# Editing a nanobody against a bacterial VOC family protein

The target is a bacterial VOC family protein: MIRGFDHIVLTVSDPEATAAFYDRALGLPMLRQGGRLAMACGSQKINLHRAGAEIVPHAARPTPGGADFCLRASCPLDAVIRRLEEAGVALEMGPVQRSGALGSMQSVYFRDLDGNLVEIADYQGID

The starting nanobody, numbered sequentially along its chain, is: QVQLQESGGGLVQAGGSLRLSCAASGSGIRLLQVGWYRQAPGKEREFVAAIYLSGYTNYADSVKGRFTISRDNAKNTVYLQMNSLKPEDTAVYYCAVIVLTGEIGSYWGQGTQVTVSS

Backbone model:
Amino acid sequence: MIRGFDHIVLTVSDPEATAAFYDRALGLPMLRQGGRLAMACGSQKINLHRAGAEIVPHAARPTPGGADFCLRASCPLDAVIRRLEEAGVALEMGPVQRSGALGSMQSVYFRDLDGNLVEIADYQGID
Amino acid sequence: QVQLQESGGGLVQAGGSLRLSCAASGSGIRLLQVGWYRQAPGKEREFVAAIYLSGYTNYADSVKGRFTISRDNAKNTVYLQMNSLKPEDTAVYYCAVIVLTGEIGSYWGQGTQVTVSS
């Protein structure tokens, strides 16, 4: 009945700066719909809400920096690492081996502008 | 163009204190995220502390309770107060910033040496 995620919402201090950061760090395209920003991510998207500008309905505790999520790489993890280095984004951890939804994977971790924990996972030839 | 000026390093005895600062300058600059990293000889660069746009601060376990990161947005300056210094804190300390100057950019300082003698 459920196919998967369509989108998630991040509550952020500065939606424009956040979208620019993810484009620079990971190449996620910015999407604009009316006065709202989102970032494309494969067949899914990440919506951005400005902290303190409540849009109903919203999470009970919309908190900048409160997110911890994993994105699947579409390329070798080394290419992700090189892009992060070129963007001046330091890793907090990795490469390390992890167990993901599809089995064993390698991951790197970094923080976005609000301190959300971002994991990038590579299944090393597993799709 | 963004310029970073790090200062406050030096030689100190164990148990002592130092305060590092990193001043960012440039036309129309706004600091978004700032952090400190360090690299000891023969070791990988490691995370020390960061202060995020949300106001959240994060510290490596090895420095929690001894180091304090802070920022002065009016001066575009970030500080690292280092107390109760230990010989294992000896390293080159690097300021890393993410800034907005019309577009987003990331910059690293040249590094400042901290040496803690036993």
């Amino acid at each position: 009945m459920i196919r998967g995620f369509d989108h998630i919402v991040l509550t952020v201090s500065d939606p424009e700066a956040t979208a620019a950061f993810y484009d620079r760090a990971l190449g996620l395209p910015m999407l604009r719909q009316g006065g709202r920003l989102a970032m494309a991510c494969g067949s899914q998207k990440i919506n951005l809400h400005r902290a303190g500008a409540e849009i109903v309905p919203h999470a009970a505790r919309p908190t900048p920096g409160g997110a911890d999520f994993c994105l699947r790489a579409s390329c070798p993890l080394d290419a992700v690492i090189r892009r992060l280095e070129e963007a001046g984004v330091a890793l907090e951890m990795g490469p390390v081996q992890r167990s993901g939804a599809l089995g064993s994977m390698q991951s790197v971790y970094f923080r976005d502008l609000d301190g959300n924990l971002v994991e990038i996972a590579d299944y090393q030839g597993i799709d | 163009q963004v310029q970073l000026q790090e200062s406050g390093g030096g030689l100190v005895q164990a148990g002592g204190s130092l305060r590092l600062s990193c001043a960012a300058s440039g036309s129309g600059i706004r600091l978004l995220q700032v952090g400190w990293y360090r690299q000891a000889p023969g070791k990988e660069r490691e995370f020390v502390a960061a202060i995020y746009l949300s106001g959240y601060t994060n510290y490596a376990d090895s420095v929690k309770g001894r180091f304090t990161i802070s920022r002065d947005n009016a001066k575009n300056t970030v500080y690292l107060q280092m107390n109760s210094l230990k010989p294992e804190d000896t390293a080159v300390y690097y300021c890393a910033v993410i800034v907005l100057t019309g577009e987003i950019g990331s910059y690293w300082g040249q590094g400042t040496q901290v040496t803690v003698s036993s």

Every structure and change in binding described here is predicted, not measured.

## 1. Q33K

Does Q33K weaken binding? Yes, severely, according to the prediction. The binder's Gln33, in CDR1, hydrogen-bonds to the backbone of target Asp112. With lysine there, the complex cannot be modelled reliably. A longer, charged side chain may be unable to stand in for the neutral amide. The starting design remains the baseline.

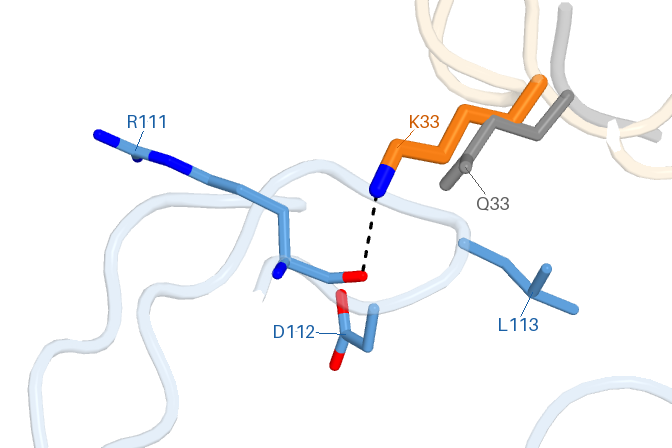
Q33K near target Arg111, Asp112 and Leu113, with the old side chain gray, the new one orange and target residues blue. Here and below, any dashes link polar atoms that lie close in one sampled model; the text counts only contacts that most of the models share.

## 2. S54K

Does S54K cost us anything in binding? Yes, the predicted loss is large. The binder's Ser54, in CDR2, nestles against target Pro64 and Asp114, making hydrogen bonds that involve its own backbone and that of Asp114. Lysine leaves no trustworthy placement for the nanobody. Despite the nearby acid, this spot probably needs something small.

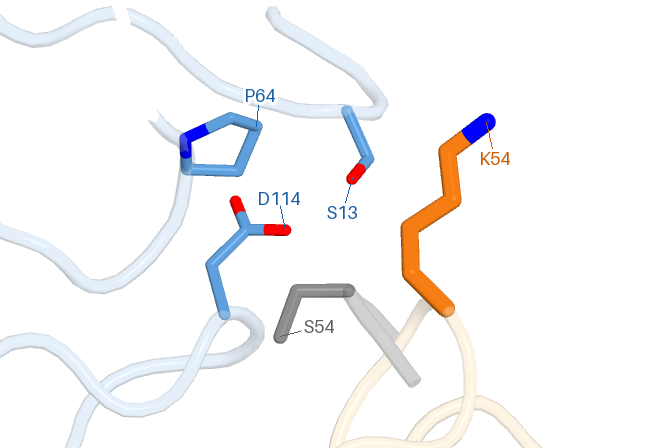
S54K with target Ser13, Pro64 and Asp114.

## 3. S106E

Is S106E a better binder, a worse one, or equivalent? It is predicted to be far worse. The binder's Ser106, in CDR3, touches target Gly88 and hydrogen-bonds to the backbone of Ala87. With glutamate, the binding arrangement becomes uncertain. A carboxylate cannot donate a hydrogen bond as a hydroxyl can, and may be repelled by backbone carbonyls.

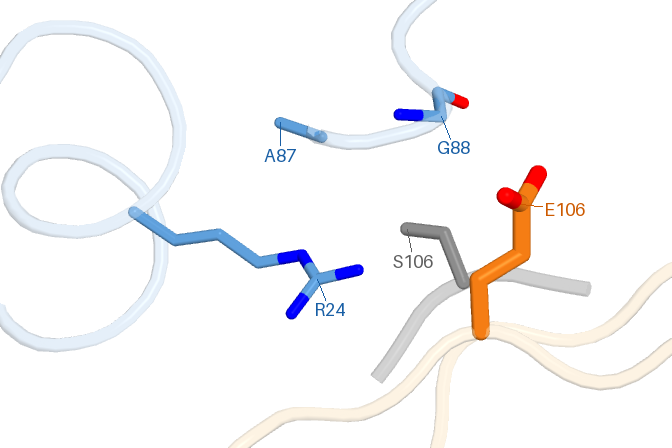
S106E with target Arg24, Ala87 and Gly88.

## 4. I98W

What's the verdict on I98W? Favorable: predicted binding is stronger. The binder's Ile98, in CDR3, rests against target Phe21 and Leu113. Tryptophan keeps both and also reaches Arg24, Gly88 and Val89, so its broad ring seems to fill a largely hydrophobic patch more completely. The binder's Ser106 shifts its hydrogen bond from the target's Ala87 backbone to that of Gly88. This design becomes the baseline.

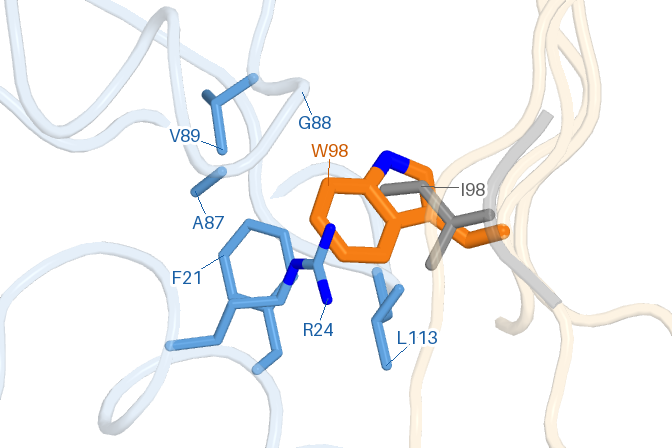
I98W with target Phe21, Arg24, Ala87, Gly88, Val89 and Leu113.

## 5. S54R

Would S54R be worth keeping? No, predicted binding declines sharply. Arginine still touches target Pro64 but gives up the serine's packing and hydrogen bonds with Asp114. A new hydrogen bond from binder Asn58 to target Glu92 does not compensate. As with lysine, a long cationic side chain appears to disrupt this close fit in CDR2.

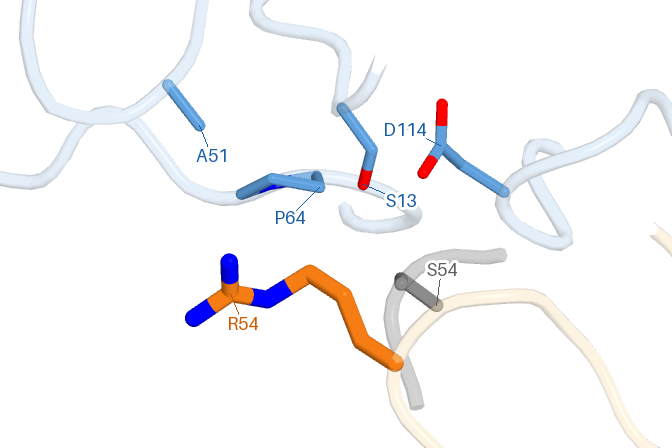
S54R with target Ser13, Ala51, Pro64 and Asp114.

## 6. L100F

Does L100F hold the target more firmly than the baseline does? Yes, more firmly in the model. The binder's Leu100, in CDR3, has no consistent contact with the target. Phenylalanine reaches Ala17 on a target helix, and binder Leu32 now meets that residue too. The ring plausibly covers a small nonpolar surface, outweighing contacts lost by binder Ile104 and Ser106. The baseline now carries I98W and L100F.

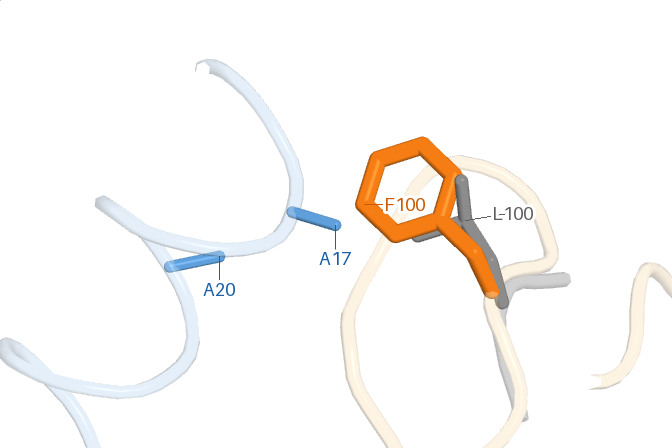
L100F with target Ala17 and Ala20.

## 7. Q33K

Does Q33K weaken binding on this baseline? Yes, it is predicted to do so drastically. The binder's Gln33 now lies against target Leu113, and lysine again yields no dependable complex. Placing a charge between that hydrophobic side chain and the binder, close to target Arg111, could explain both results.

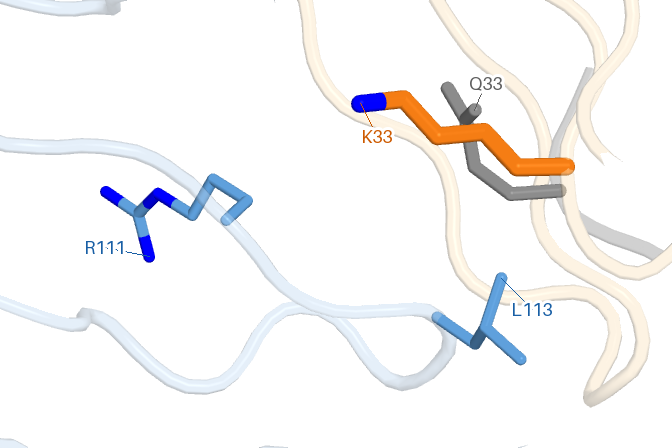
Q33K laid onto the baseline's pose, with target Arg111 and Leu113.

## 8. L53V

Is there a cost to L53V? Yes, much of the predicted binding is lost. The binder's Leu53, in CDR2, sits against target Ser13 and Leu113 and hydrogen-bonds to both through its backbone. Valine retains all of this except the bond to Ser13, while binder Leu32 loses target Ala17 and binder Ser106 loses its bond to target Gly88. Branching so near the backbone may disturb the loop, though the contacts hardly explain so large a drop.

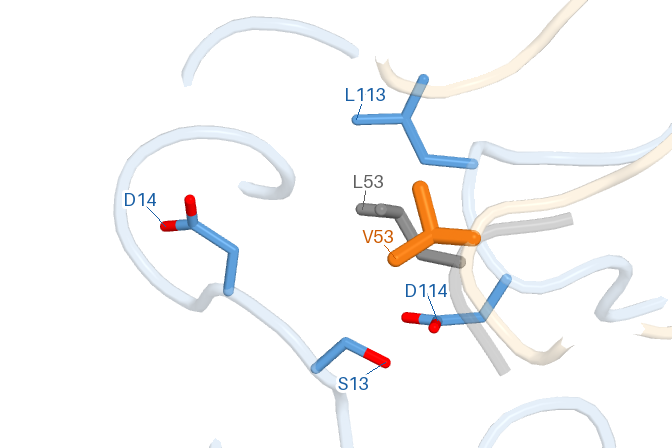
L53V with target Ser13, Asp14, Leu113 and Asp114.

## 9. I104W

Is I104W better, worse, or equivalent? Far worse, the model suggests. The binder's Ile104, in CDR3, leans on target Ala20 and Arg24, with its backbone hydrogen-bonded to Arg24. Tryptophan adds target Phe21 and Ala87 but loses that bond. Binder Gln33, Leu53 and Trp98 each lose an interaction too, suggesting that the bulky ring pushes the nanobody out of position.

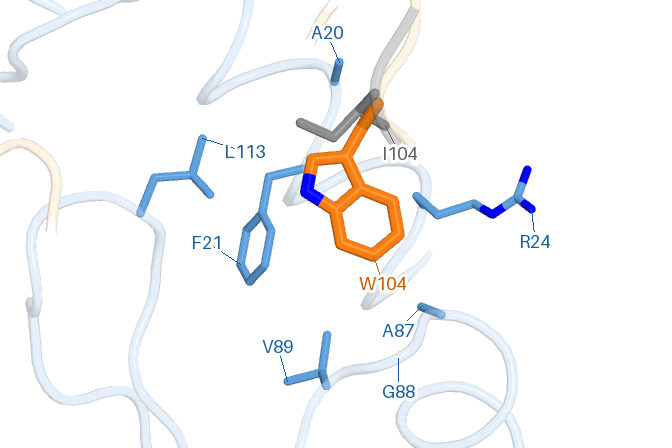
I104W with target Ala20, Phe21, Arg24, Ala87, Gly88, Val89 and Leu113.

## 10. W98Y

What's the verdict on W98Y? Unfavorable: predicted binding is much weaker. Tyrosine still meets target Phe21 and Leu113, but trades the tryptophan's packing against Arg24, Gly88 and Val89 for hydrogen bonds to the backbone of Ala87, Gly88 and Val89. Contacts elsewhere are reshuffled. Since tryptophan also beats isoleucine, broad coverage seems to matter more here than added hydrogen bonds.

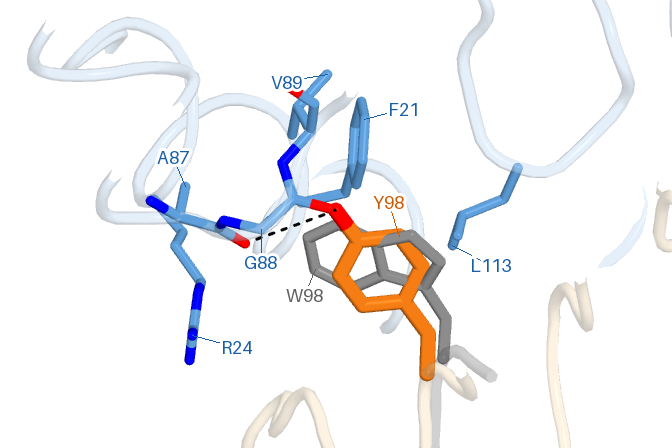
W98Y with target Phe21, Arg24, Ala87, Gly88, Val89 and Leu113.

## 11. L53N

Would L53N be worth adopting? No, predicted binding declines. Asparagine keeps the backbone pairing with target Leu113 but no longer lies against that residue, and the hydrogen bond to target Ser13 goes. Binder Ile104 and Ser106 lose hydrogen bonds as well. The setback is milder than with valine, perhaps because asparagine branches where leucine does. Both shape and nonpolar character may count.

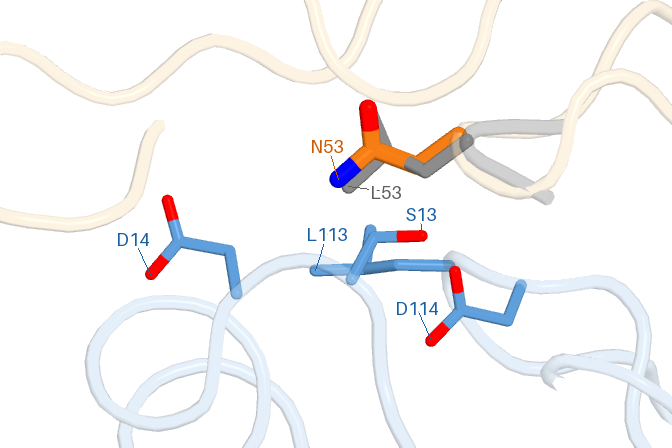
L53N with target Ser13, Asp14, Leu113 and Asp114.

## 12. R30Y

Does R30Y leave the target more firmly bound? No, less firmly in the prediction. The binder's Arg30, in CDR1, forms a salt bridge with target Asp14, which neutral tyrosine only grazes. Binder Leu53 also loses its bond to target Ser13 and its packing against Leu113. The charge pair may therefore help seat the neighboring loop.

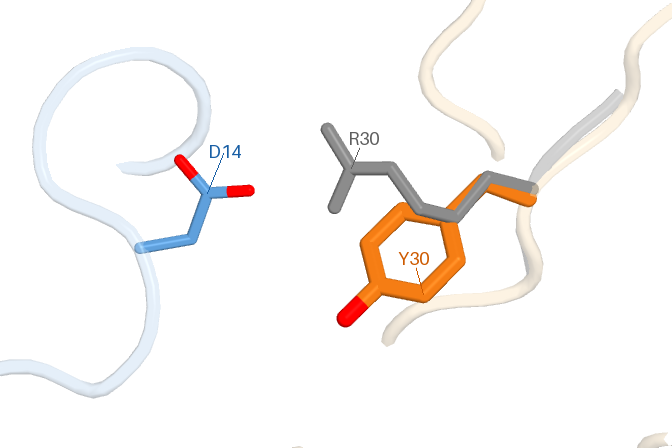
R30Y with target Asp14.

## 13. Y52V

Does Y52V weaken binding? Yes, the predicted damage is severe. The binder's Tyr52, in CDR2, spreads across target Arg111, Leu113, Asp114 and Gly115. With valine, the model cannot settle on how the proteins meet. The short side chain presumably cannot span this turn in the target as a flat ring does.

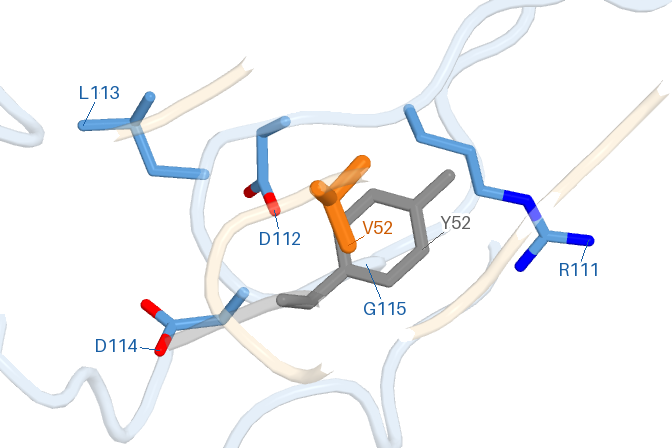
Y52V with target Arg111, Asp112, Leu113, Asp114 and Gly115.

## 14. N58K

Does N58K cost us anything? No, it gains predicted binding. The binder's Asn58, in CDR2, only brushes target Glu92, whereas lysine lies along it and forms a salt bridge. That pairing apparently outweighs the nearby positive charge of target Arg111. Contacts shift elsewhere: binder Leu53, Tyr56 and Phe100 gain target Asp114, Arg111 and Glu16, respectively, while Tyr37, Leu53 and Ser106 each lose an interaction. N58K joins the baseline.

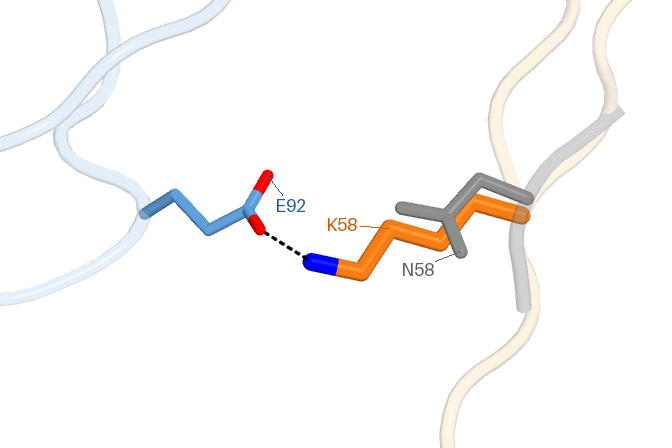
N58K with target Glu92.

## 15. Y56R

Is Y56R a better binder, a worse one, or equivalent? A much worse one, by prediction. The binder's Tyr56, in CDR2, rests against target Arg111. Arginine abandons that contact and hydrogen-bonds to the backbone of target Gly65, while binder Leu53 loses target Asp114. An aromatic ring likely suits Arg111 better than another positive charge does.

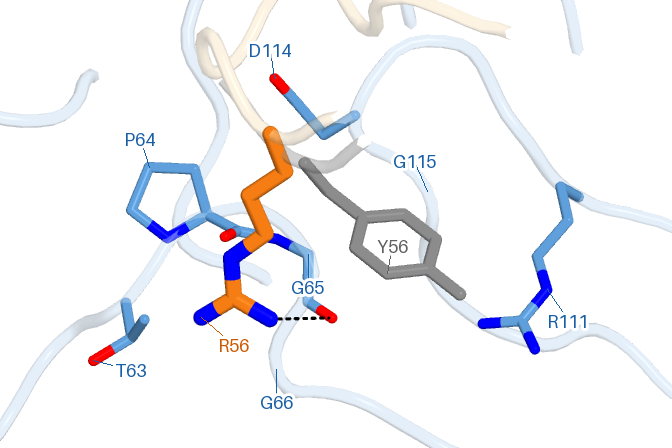
Y56R with target Thr63, Pro64, Gly65, Gly66, Arg111, Asp114 and Gly115.

## 16. I104W

What's the verdict on I104W with Lys58 in the binder? Unfavorable: predicted binding is far weaker. Tryptophan keeps the isoleucine's contacts with target Ala20 and Arg24 and adds Phe21, Ala87 and Val89. However, binder Trp98 loses target Arg24, and binder Gln33 and Leu53 lose target Leu113 and Asp114, respectively. On both baselines, the extra ring seems to compete with Trp98 for the same patch.

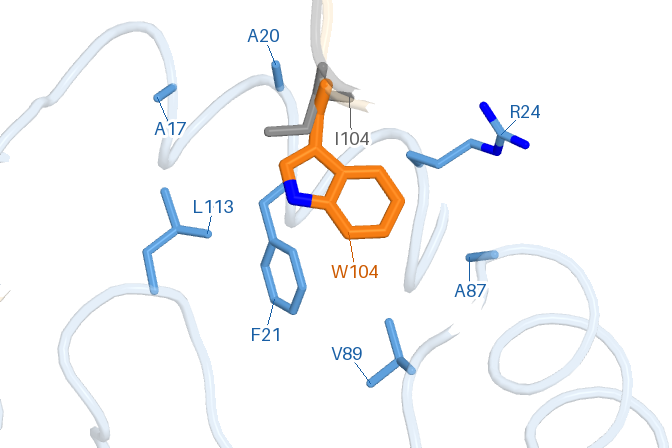
I104W with target Ala17, Ala20, Phe21, Arg24, Ala87, Val89 and Leu113.

## What this target wants

The best design combines I98W, L100F and N58K. It has a confidently modelled interface and is predicted to bind far better than the start: QVQLQESGGGLVQAGGSLRLSCAASGSGIRLLQVGWYRQAPGKEREFVAAIYLSGYTKYADSVKGRFTISRDNAKNTVYLQMNSLKPEDTAVYYCAVWVFTGEIGSYWGQGTQVTVSS

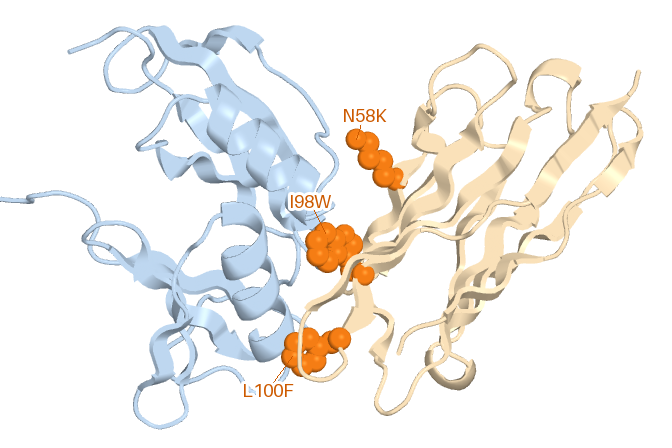
The final complex, with the target pale blue, the binder pale orange and side chains that differ from the start as orange spheres.

In the binder's CDR3, the predictions favor tryptophan at 98, spanning target Phe21, Arg24, Gly88, Val89 and Leu113, and phenylalanine at 100, over target Glu16 and Ala17. Beside them, the compact Ile104 is preferred to another large ring.

Around the target's Arg111 to Gly115 turn, they favor the binder's aromatic Tyr52 and Tyr56, a leucine at 53, the small Ser54 and the neutral Gln33. Positive charge is favored where it forms a salt bridge: binder Arg30 with target Asp14, and binder Lys58 with target Glu92.

The predictions argue against lysine at binder position 33, long cationic side chains at 54, arginine at 56 and glutamate at 106, and against shrinking 52, 53 or 98. New contacts appear worthwhile only when the central fit survives them.